Client: What surface does this nanobody cover on its target, a WxL domain-containing protein from Chloroflexota?

The target: MEKKEGTSWLCRYRLSKYSEDIEAYRGNEDEFHHLFKPYEVMEREGNVLLNIGIDEIWDLVTGASSDYFNNANAQIGVGDSSTAANASQTDLQAATNKTYKGMESGYPTSTAQKVTFKSSFGSSEANYAWNEWVVKQSSSAICLNRKAESLGTKSAGTWTLEVDITLS

The starting binder: QGQLVESGGGLVQPGGSLRLSCADAGDISRISYMAWYRQAPGKERELVARINSSGTIYYADFVKGRFTISRDNAKSTLYLQMNSLKPEDTAMYYCARRDYGSPHGQYWGQGTRVTVSA

Computed backbone of the complex, before any changes:
Amino acid sequence: MEKKEGTSWLCRYRLSKYSEDIEAYRGNEDEFHHLFKPYEVMEREGNVLLNIGIDEIWDLVTGASSDYFNNANAQIGVGDSSTAANASQTDLQAATNKTYKGMESGYPTSTAQKVTFKSSFGSSEANYAWNEWVVKQSSSAICLNRKAESLGTKSAGTWTLEVDITLS
Amino acid sequence: QGQLVESGGGLVQPGGSLRLSCADAGDISRISYMAWYRQAPGKERELVARINSSGTIYYADFVKGRFTISRDNAKSTLYLQMNSLKPEDTAMYYCARRDYGSPHGQYWGQGTRVTVSA
Repeated sequence: MEKKEGTSWLCRYRLSKYSEDIEAYRGNEDEFHHLFKPYEVMEREGNVLLNIGIDEIWDLVTGASSDYFNNANAQIGVGDSSTAANASQTDLQAATNKTYKGMESGYPTSTAQKVTFKSSFGSSEANYAWNEWVVKQSSSAICLNRKAESLGTKSAGTWTLEVDITLS
Repeated sequence: QGQLVESGGGLVQPGGSLRLSCADAGDISRISYMAWYRQAPGKERELVARINSSGTIYYADFVKGRFTISRDNAKSTLYLQMNSLKPEDTAMYYCARRDYGSPHGQYWGQGTRVTVSA
């Protein structure tokens, strides 16, 4: 019996919504998350790995790229487009209502075949409908993945998006 | 690491066309990809189109078939043919190149300005 090859790309993400503003805690966001309780937590699964993102993974692995999705360059982007995700897309689909935020201190983390990205959007940021997100690196503006899903409409407070990707 | 020099920007009416050029004197055998990016005032720089050395092309969704990226290896020039231009295409347009094995990632030109207004 011939053995089938395969790999699992599993994405889970958590959106935590806070009444308080994280801005005074930039660079020490762990303190914010310990001091304040979110009024809503949403946990979801799934994303689409983008073709351009797959190309970048291989460029990073082979050393053709040094544009790492590291603390200095990784971002989570959110926008108001409901356009269904597909692998040929390259970024958020929103025309104007889109925002990219860098990593919280200490992110991304990589342990046991799982990477975690985490970004927080403060009271004055991304105040529109959240219908999509991406993980992106700012050096060459390449997105790894995209998810289209309604997460609600932000008007104030802090929304923290945490994205876990596991390969197995 | 070479220099990239963009040209062909300008003022054009909605519905018009422009052809952007990017002169690239670098070693063609080292190219992993070349790309066009754009940045409007107050906005993040965004990918417009990318062409890999294999010939694979990616377009941003907002392009919607209006732009065509191409490279003429004999002239060492990257092109962006821009048709059916809209006011929202107004931005500074940048050429970028990434080489295989480069520890510095991709590098950029100085940009050329495109203004689309009635």

Consultant: It covers an acidic helix, carrying Ile52, Asp55, Glu56 and Asp59, plus neighbouring loops and strands. The structures, and whether a change helps, harms or preserves binding, are computed rather than measured. Numbering is sequential along each chain, with no antibody scheme.

The binder's CDR2 faces target Ile52 and Asp55. CDR3 reaches the helix, the loop around Asp67, and Ser140, while the framework meets target Thr90, Gln93, Lys98, Tyr100 and Ser140.

Client: Do P103L and Q106I, both in CDR3, strengthen or weaken the complex?

Consultant: Neither, by prediction, so the start remains the running best. Binder Pro103's backbone hydrogen bond to target Ser66 is lost, while Ile106 rests against target Ser140 as glutamine does. Binder Arg50 gains a salt bridge to target Asp59, perhaps offsetting the loss.

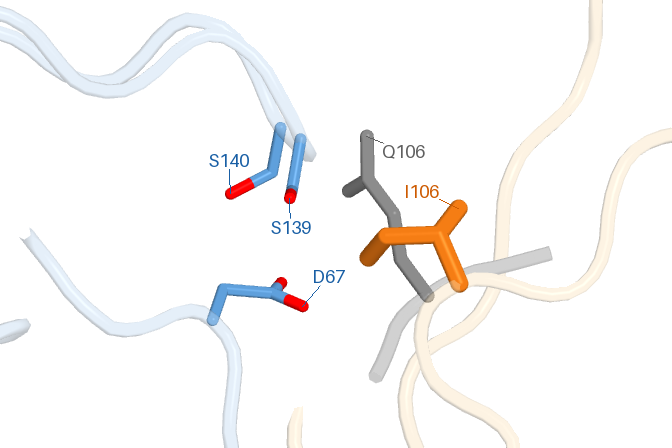
Q106I, with the old side chain gray, the new one orange, and target Asp67, Ser139 and Ser140 blue. The close-ups each come from a single predicted structure, whose polar contacts are dashed; the discussion ignores those that don't recur across predictions.

Client: Rank Y58N in CDR2 plus S102Y in CDR3 against the running best: which binds more strongly?

Consultant: Neither; they look equivalent in the predictions, and the start stays. Binder Tyr58 lies against target Asn51, Ile52 and Asp55, hydrogen-bonding to the last. The smaller asparagine keeps only Ile52, and binder Asn52 also loses its bond to Asp55. Tyr102 merely grazes target Gly63, so the contacts don't explain why these losses are tolerated.

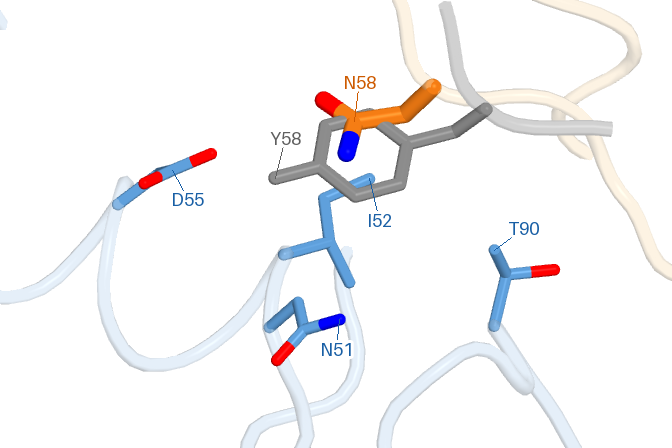
Y58N beside target Asn51, Ile52, Asp55 and Thr90.

Client: After Y33F in CDR1, does the nanobody bind more or less avidly?

Consultant: Apparently neither; modelled binding looks unchanged, and the mutation isn't kept. Removing the hydroxyl ends faint contacts with target Ser140 and Ile142, and binder Arg98 loses its hydrogen bond to Ser140. These interactions seem dispensable here.

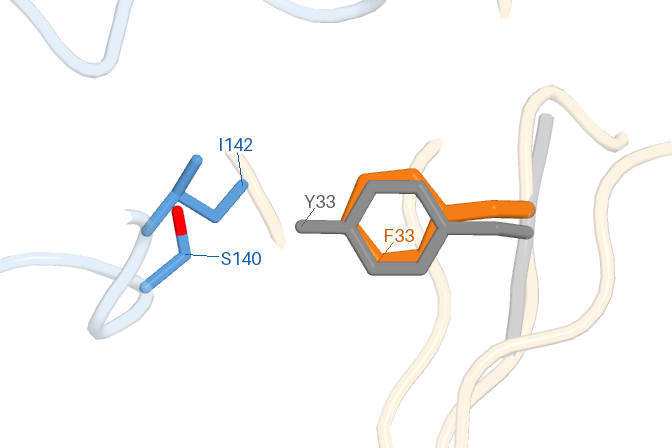
Y33F near target Ser140 and Ile142.

Client: Does R98A in CDR3 weaken binding?

Consultant: Yes, it is predicted to, so arginine stays. Its positive guanidinium group forms salt bridges with target Glu56, Asp59 and Asp67, and the residue hydrogen-bonds to Ser65 and Ser140. Alanine has neither the reach nor the charge, a likely cause, though the variant has no reliable modelled position to inspect.

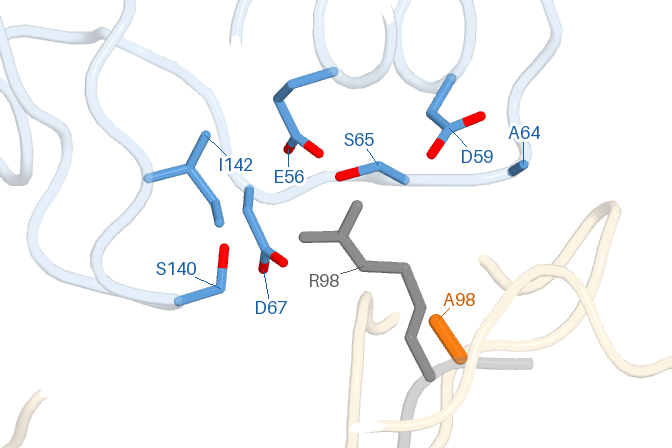
R98A among target Glu56, Asp59, Ser65, Asp67 and Ser140.

Client: Would the CDR3 variant with Y100F and Q106T be a stronger or a weaker candidate?

Consultant: Stronger, the predictions suggest, and it becomes the running best. Binder residue 100 only brushes target Ala64, with or without its hydroxyl. Thr106 trades glutamine's packing against target Ser140 for a hydrogen bond to Asp67. A short hydroxyl donor suits a carboxylate, but neither mutation can be credited alone.

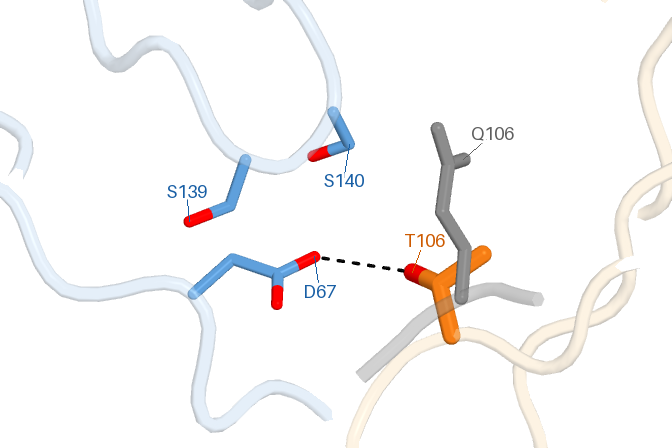
Q106T beside target Asp67, Ser139 and Ser140.

Client: Does N52D in CDR2, together with R98I, strengthen or weaken that complex?

Consultant: It weakens the predicted complex greatly, and both are dropped. No trustworthy arrangement emerges. Binder Asn52 hydrogen-bonds to target Asp55, where aspartate could be repelled, and isoleucine cannot replace Arg98's salt bridges. Both plausibly worsen the charge match.

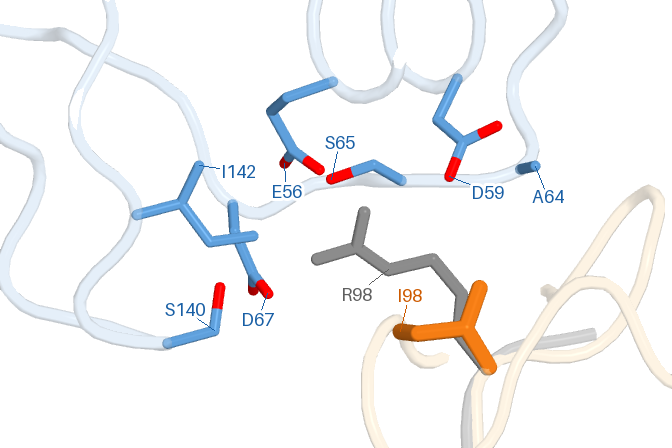
R98I, laid onto the earlier design's pose, near target Glu56, Asp59 and Asp67.

Client: Which binds more strongly, the running best or a variant with F100Y and G105R in CDR3?

Consultant: The running best, by prediction, so it stays. The binder's restored Tyr100 lies against target Ala64. Arg105 leans on target Ser66 but lacks glycine's backbone hydrogen bond to it. A bulky side chain may shift the loop, although the reversal at 100 could also contribute.

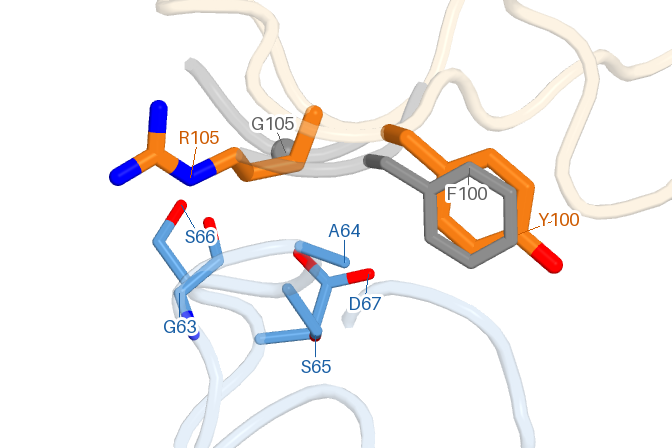
G105R and F100Y along target Gly63 to Asp67.

Client: After S102G and G105A, is binding more or less avid?

Consultant: Computed binding looks unchanged, and neither is carried forward. Binder residue 102 remains at the fringe, by target Gly63. Ala105 preserves the backbone bond to target Ser66, suggesting there is room for a methyl group.

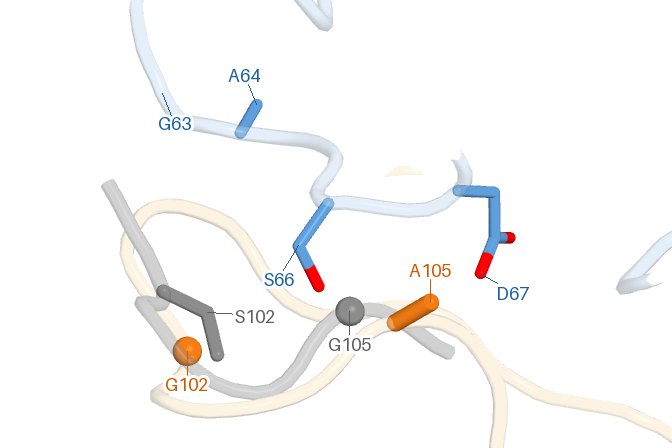
G105A and S102G near target Gly63, Ala64, Ser66 and Asp67.

Client: Do R98W and S102T weaken binding?

Consultant: Yes, the predicted loss is large, and the running best stands. The variant cannot be placed with confidence. Binder Ser102 hardly meets the target, so suspicion falls on putting a bulky, neutral ring among the acids that pair with Arg98, though this pair doesn't isolate it.

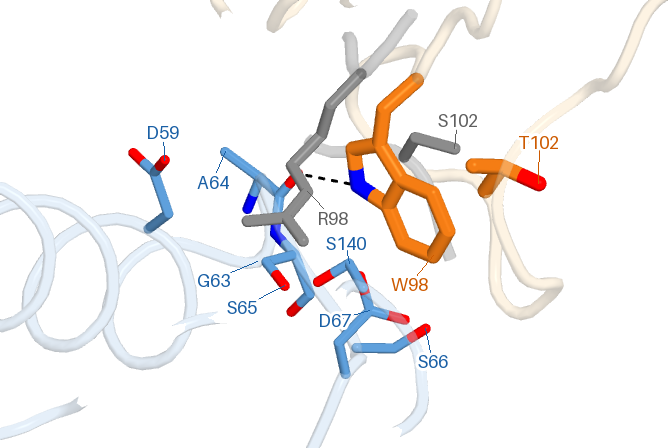
R98W and S102T near target Asp59, Gly63, Ala64 and Asp67.

Client: Would N52L with R98W make a stronger or a weaker candidate?

Consultant: Far weaker in the predictions, so neither is kept. Again the binding geometry is uncertain. Leucine's side chain cannot make binder Asn52's hydrogen bond to target Asp55, and tryptophan cannot form salt bridges, so lost polar pairing is a reasonable explanation.

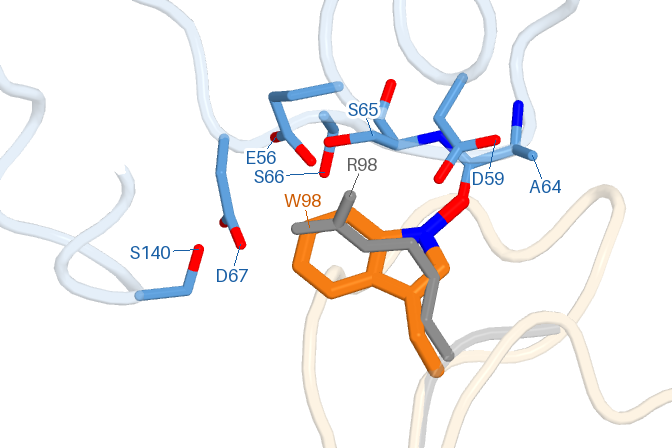
R98W among target Glu56, Asp59, Ser65 and Asp67.

Client: Does S32V in CDR1 strengthen or weaken the complex?

Consultant: It strengthens it, as modelled, and joins Y100F and Q106T in the running best. Binder Ser32 skims target Asp59, while valine skims both Asp59 and Ala64. Such light contact doesn't explain the gain; the branched, nonpolar side chain might fill a little space or steady the loop.

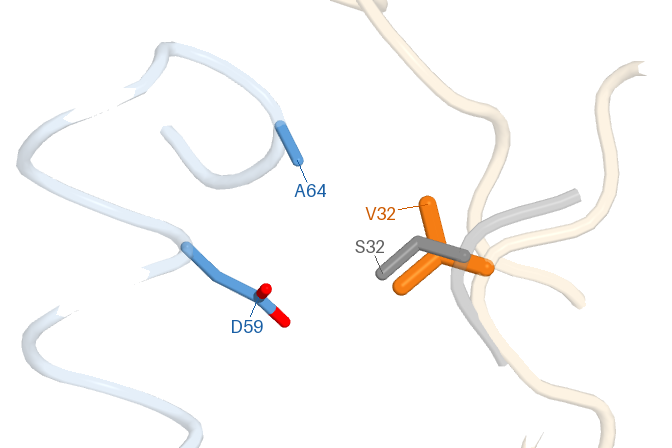
S32V near target Asp59 and Ala64.

Client: How does Y58F, with G101W in CDR3, rank against that running best?

Consultant: The running best is expected to bind far more strongly, and stays. Binder Phe58 packs against target Asn51, Ile52 and Thr90, but loses tyrosine's hydrogen bonds to Asp55 and the Asn51 backbone. Binder Asn52 loses its Asp55 bond too. Trp101 only grazes target Thr62 to Ala64, yet replacing a flexible glycine could strain CDR3. Either mutation may be responsible.

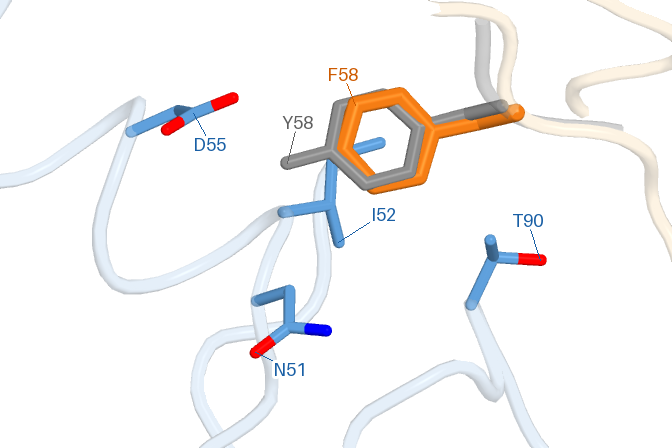
Y58F beside target Asn51, Ile52, Asp55 and Thr90.

Client: After V32S and Y58D, does the nanobody bind more or less avidly?

Consultant: Much less avidly, the predictions suggest, so both are set aside. Tyr58's packing and hydrogen bonds give way to a negative charge near target Asp55, and binder Asn52 loses its bond there. Repulsion may contribute, but the variant also gives up the favorable Val32.

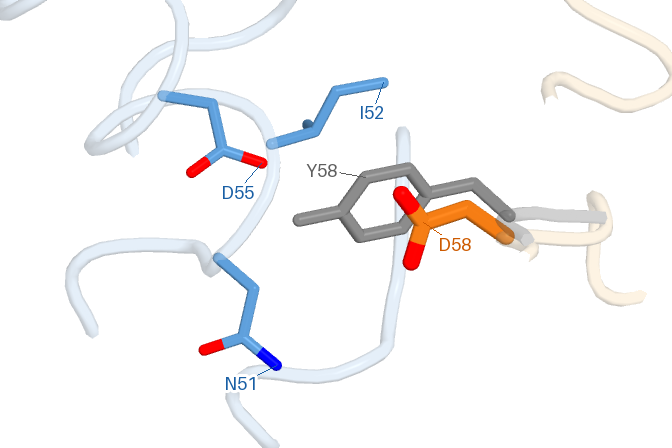
Y58D near target Asn51, Ile52 and Asp55.

Client: Does R98Y weaken binding?

Consultant: Yes, predicted binding falls sharply, and Arg98 stays. No dependable placement is found. Tyrosine can donate a hydrogen bond but is uncharged, which suggests that polarity alone cannot satisfy target Glu56, Asp59 and Asp67.

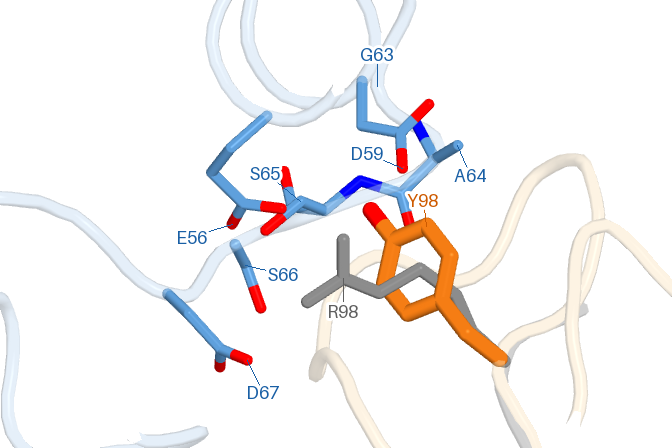
R98Y, superimposed on the earlier design's pose, near target Glu56, Asp59 and Asp67.

Client: Would the R98K variant be a stronger or a weaker candidate?

Consultant: Weaker, by prediction, so it isn't adopted. Lysine keeps the salt bridges to target Glu56 and Asp67 and the bond to Ser65, but misses Asp59 and Ser140. Binder Arg50 picks up Asp59 and Phe100 settles against target Ala64, evidently without making up the difference. Arginine's broad, forked tip probably reaches more partners at once.

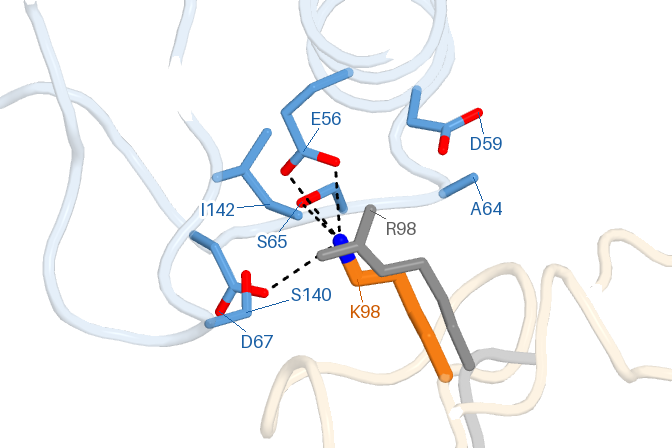
R98K among target Glu56, Asp59, Ser65, Asp67 and Ser140.

Client: Do R98M and H104L, both in CDR3, strengthen or weaken the complex?

Consultant: They weaken it severely, as computed, and are discarded. The variant's contacts are too uncertain to read. Methionine offers length without charge, while binder His104 only brushes target Ser66 and Asp67. Losing arginine is the likelier cause, though leucine may add to it.

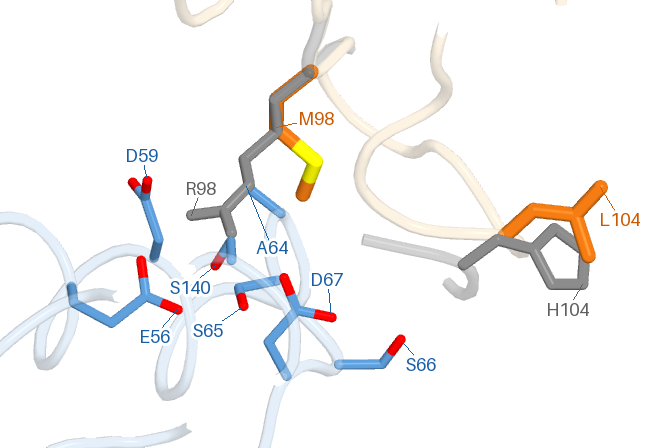
R98M and H104L, laid onto the earlier design's pose, near target Glu56, Asp59, Ser66 and Asp67.

Client: Rank V32S with Y58N against the running best: which is stronger?

Consultant: The running best holds, by a wide predicted margin. Binder Asn58 hydrogen-bonds to target Asp55, but the ring's packing, the bond to target Asn51 and binder Asn52's bond to Asp55 all disappear. Y58N is tolerated alongside S102Y in the starting design, so losing Val32, or the different background, may matter here.

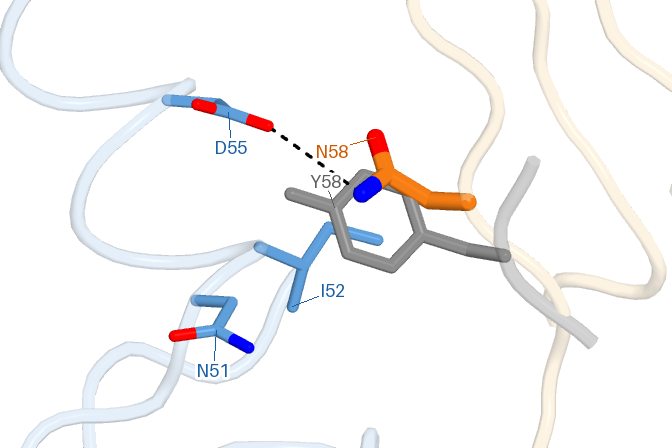
Y58N beside target Asn51, Ile52 and Asp55.

Client: After N52R and Y58D, is binding more or less avid?

Consultant: More avid, it seems from the predictions, and this becomes the running best. In place of asparagine's hydrogen bond, binder Arg52 lies along target Asp55 and forms a salt bridge with Asp59. Binder Phe100 also gains packing against target Ala64. Asp58 still sits near the like-charged Asp55, so arginine may be compensating for it; nothing shows that Asp58 itself helps.

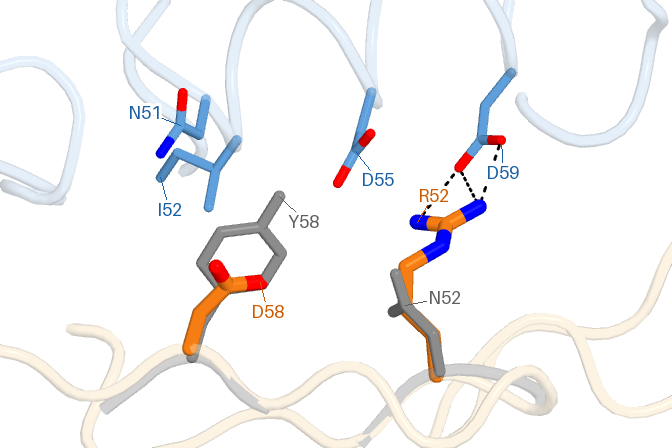
Y58D and N52R beside target Asn51, Ile52, Asp55 and Asp59.

Client: Which design ranks highest overall?

Consultant: That one, carrying S32V, N52R, Y58D, Y100F and Q106T. Its predicted binding is far better than the start's, with moderate confidence in the modelled interface.

Its sequence: QGQLVESGGGLVQPGGSLRLSCADAGDISRIVYMAWYRQAPGKERELVARIRSSGTIDYADFVKGRFTISRDNAKSTLYLQMNSLKPEDTAMYYCARRDFGSPHGTYWGQGTRVTVSA

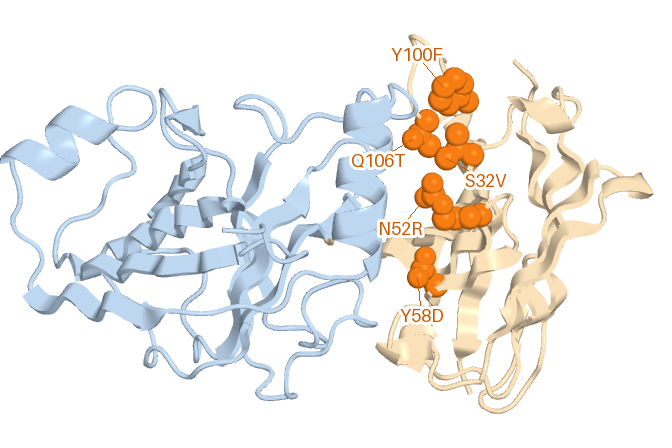
The whole final complex, with the target pale blue, the binder pale orange and side chains that differ from the start as orange spheres.

Client: What does this target want from a binder?

Consultant: The predictions favor well-placed positive charge against its acidic patch. Binder Arg98 is central, joining target Glu56, Asp59 and Asp67, while Arg50 pairs with Asp55 and Arg52 with Asp59. They also favor valine at binder position 32, and Phe100 together with Thr106, a ring against target Ala64 and a small hydrogen-bond donor to Asp67.

The modelled framework adds binder Tyr37 on target Ser140, Glu44 on Tyr100, Glu46 with Lys98, Leu47 on Thr90 and Asp61 on Gln93, though no variant tests these.

The predictions argue against replacing Arg98, even with lysine. More tentatively, because the mutations come in pairs, they disfavor bulky residues at binder positions 101 and 105, and giving up Tyr58, especially for an acid, without a compensating change such as Arg52.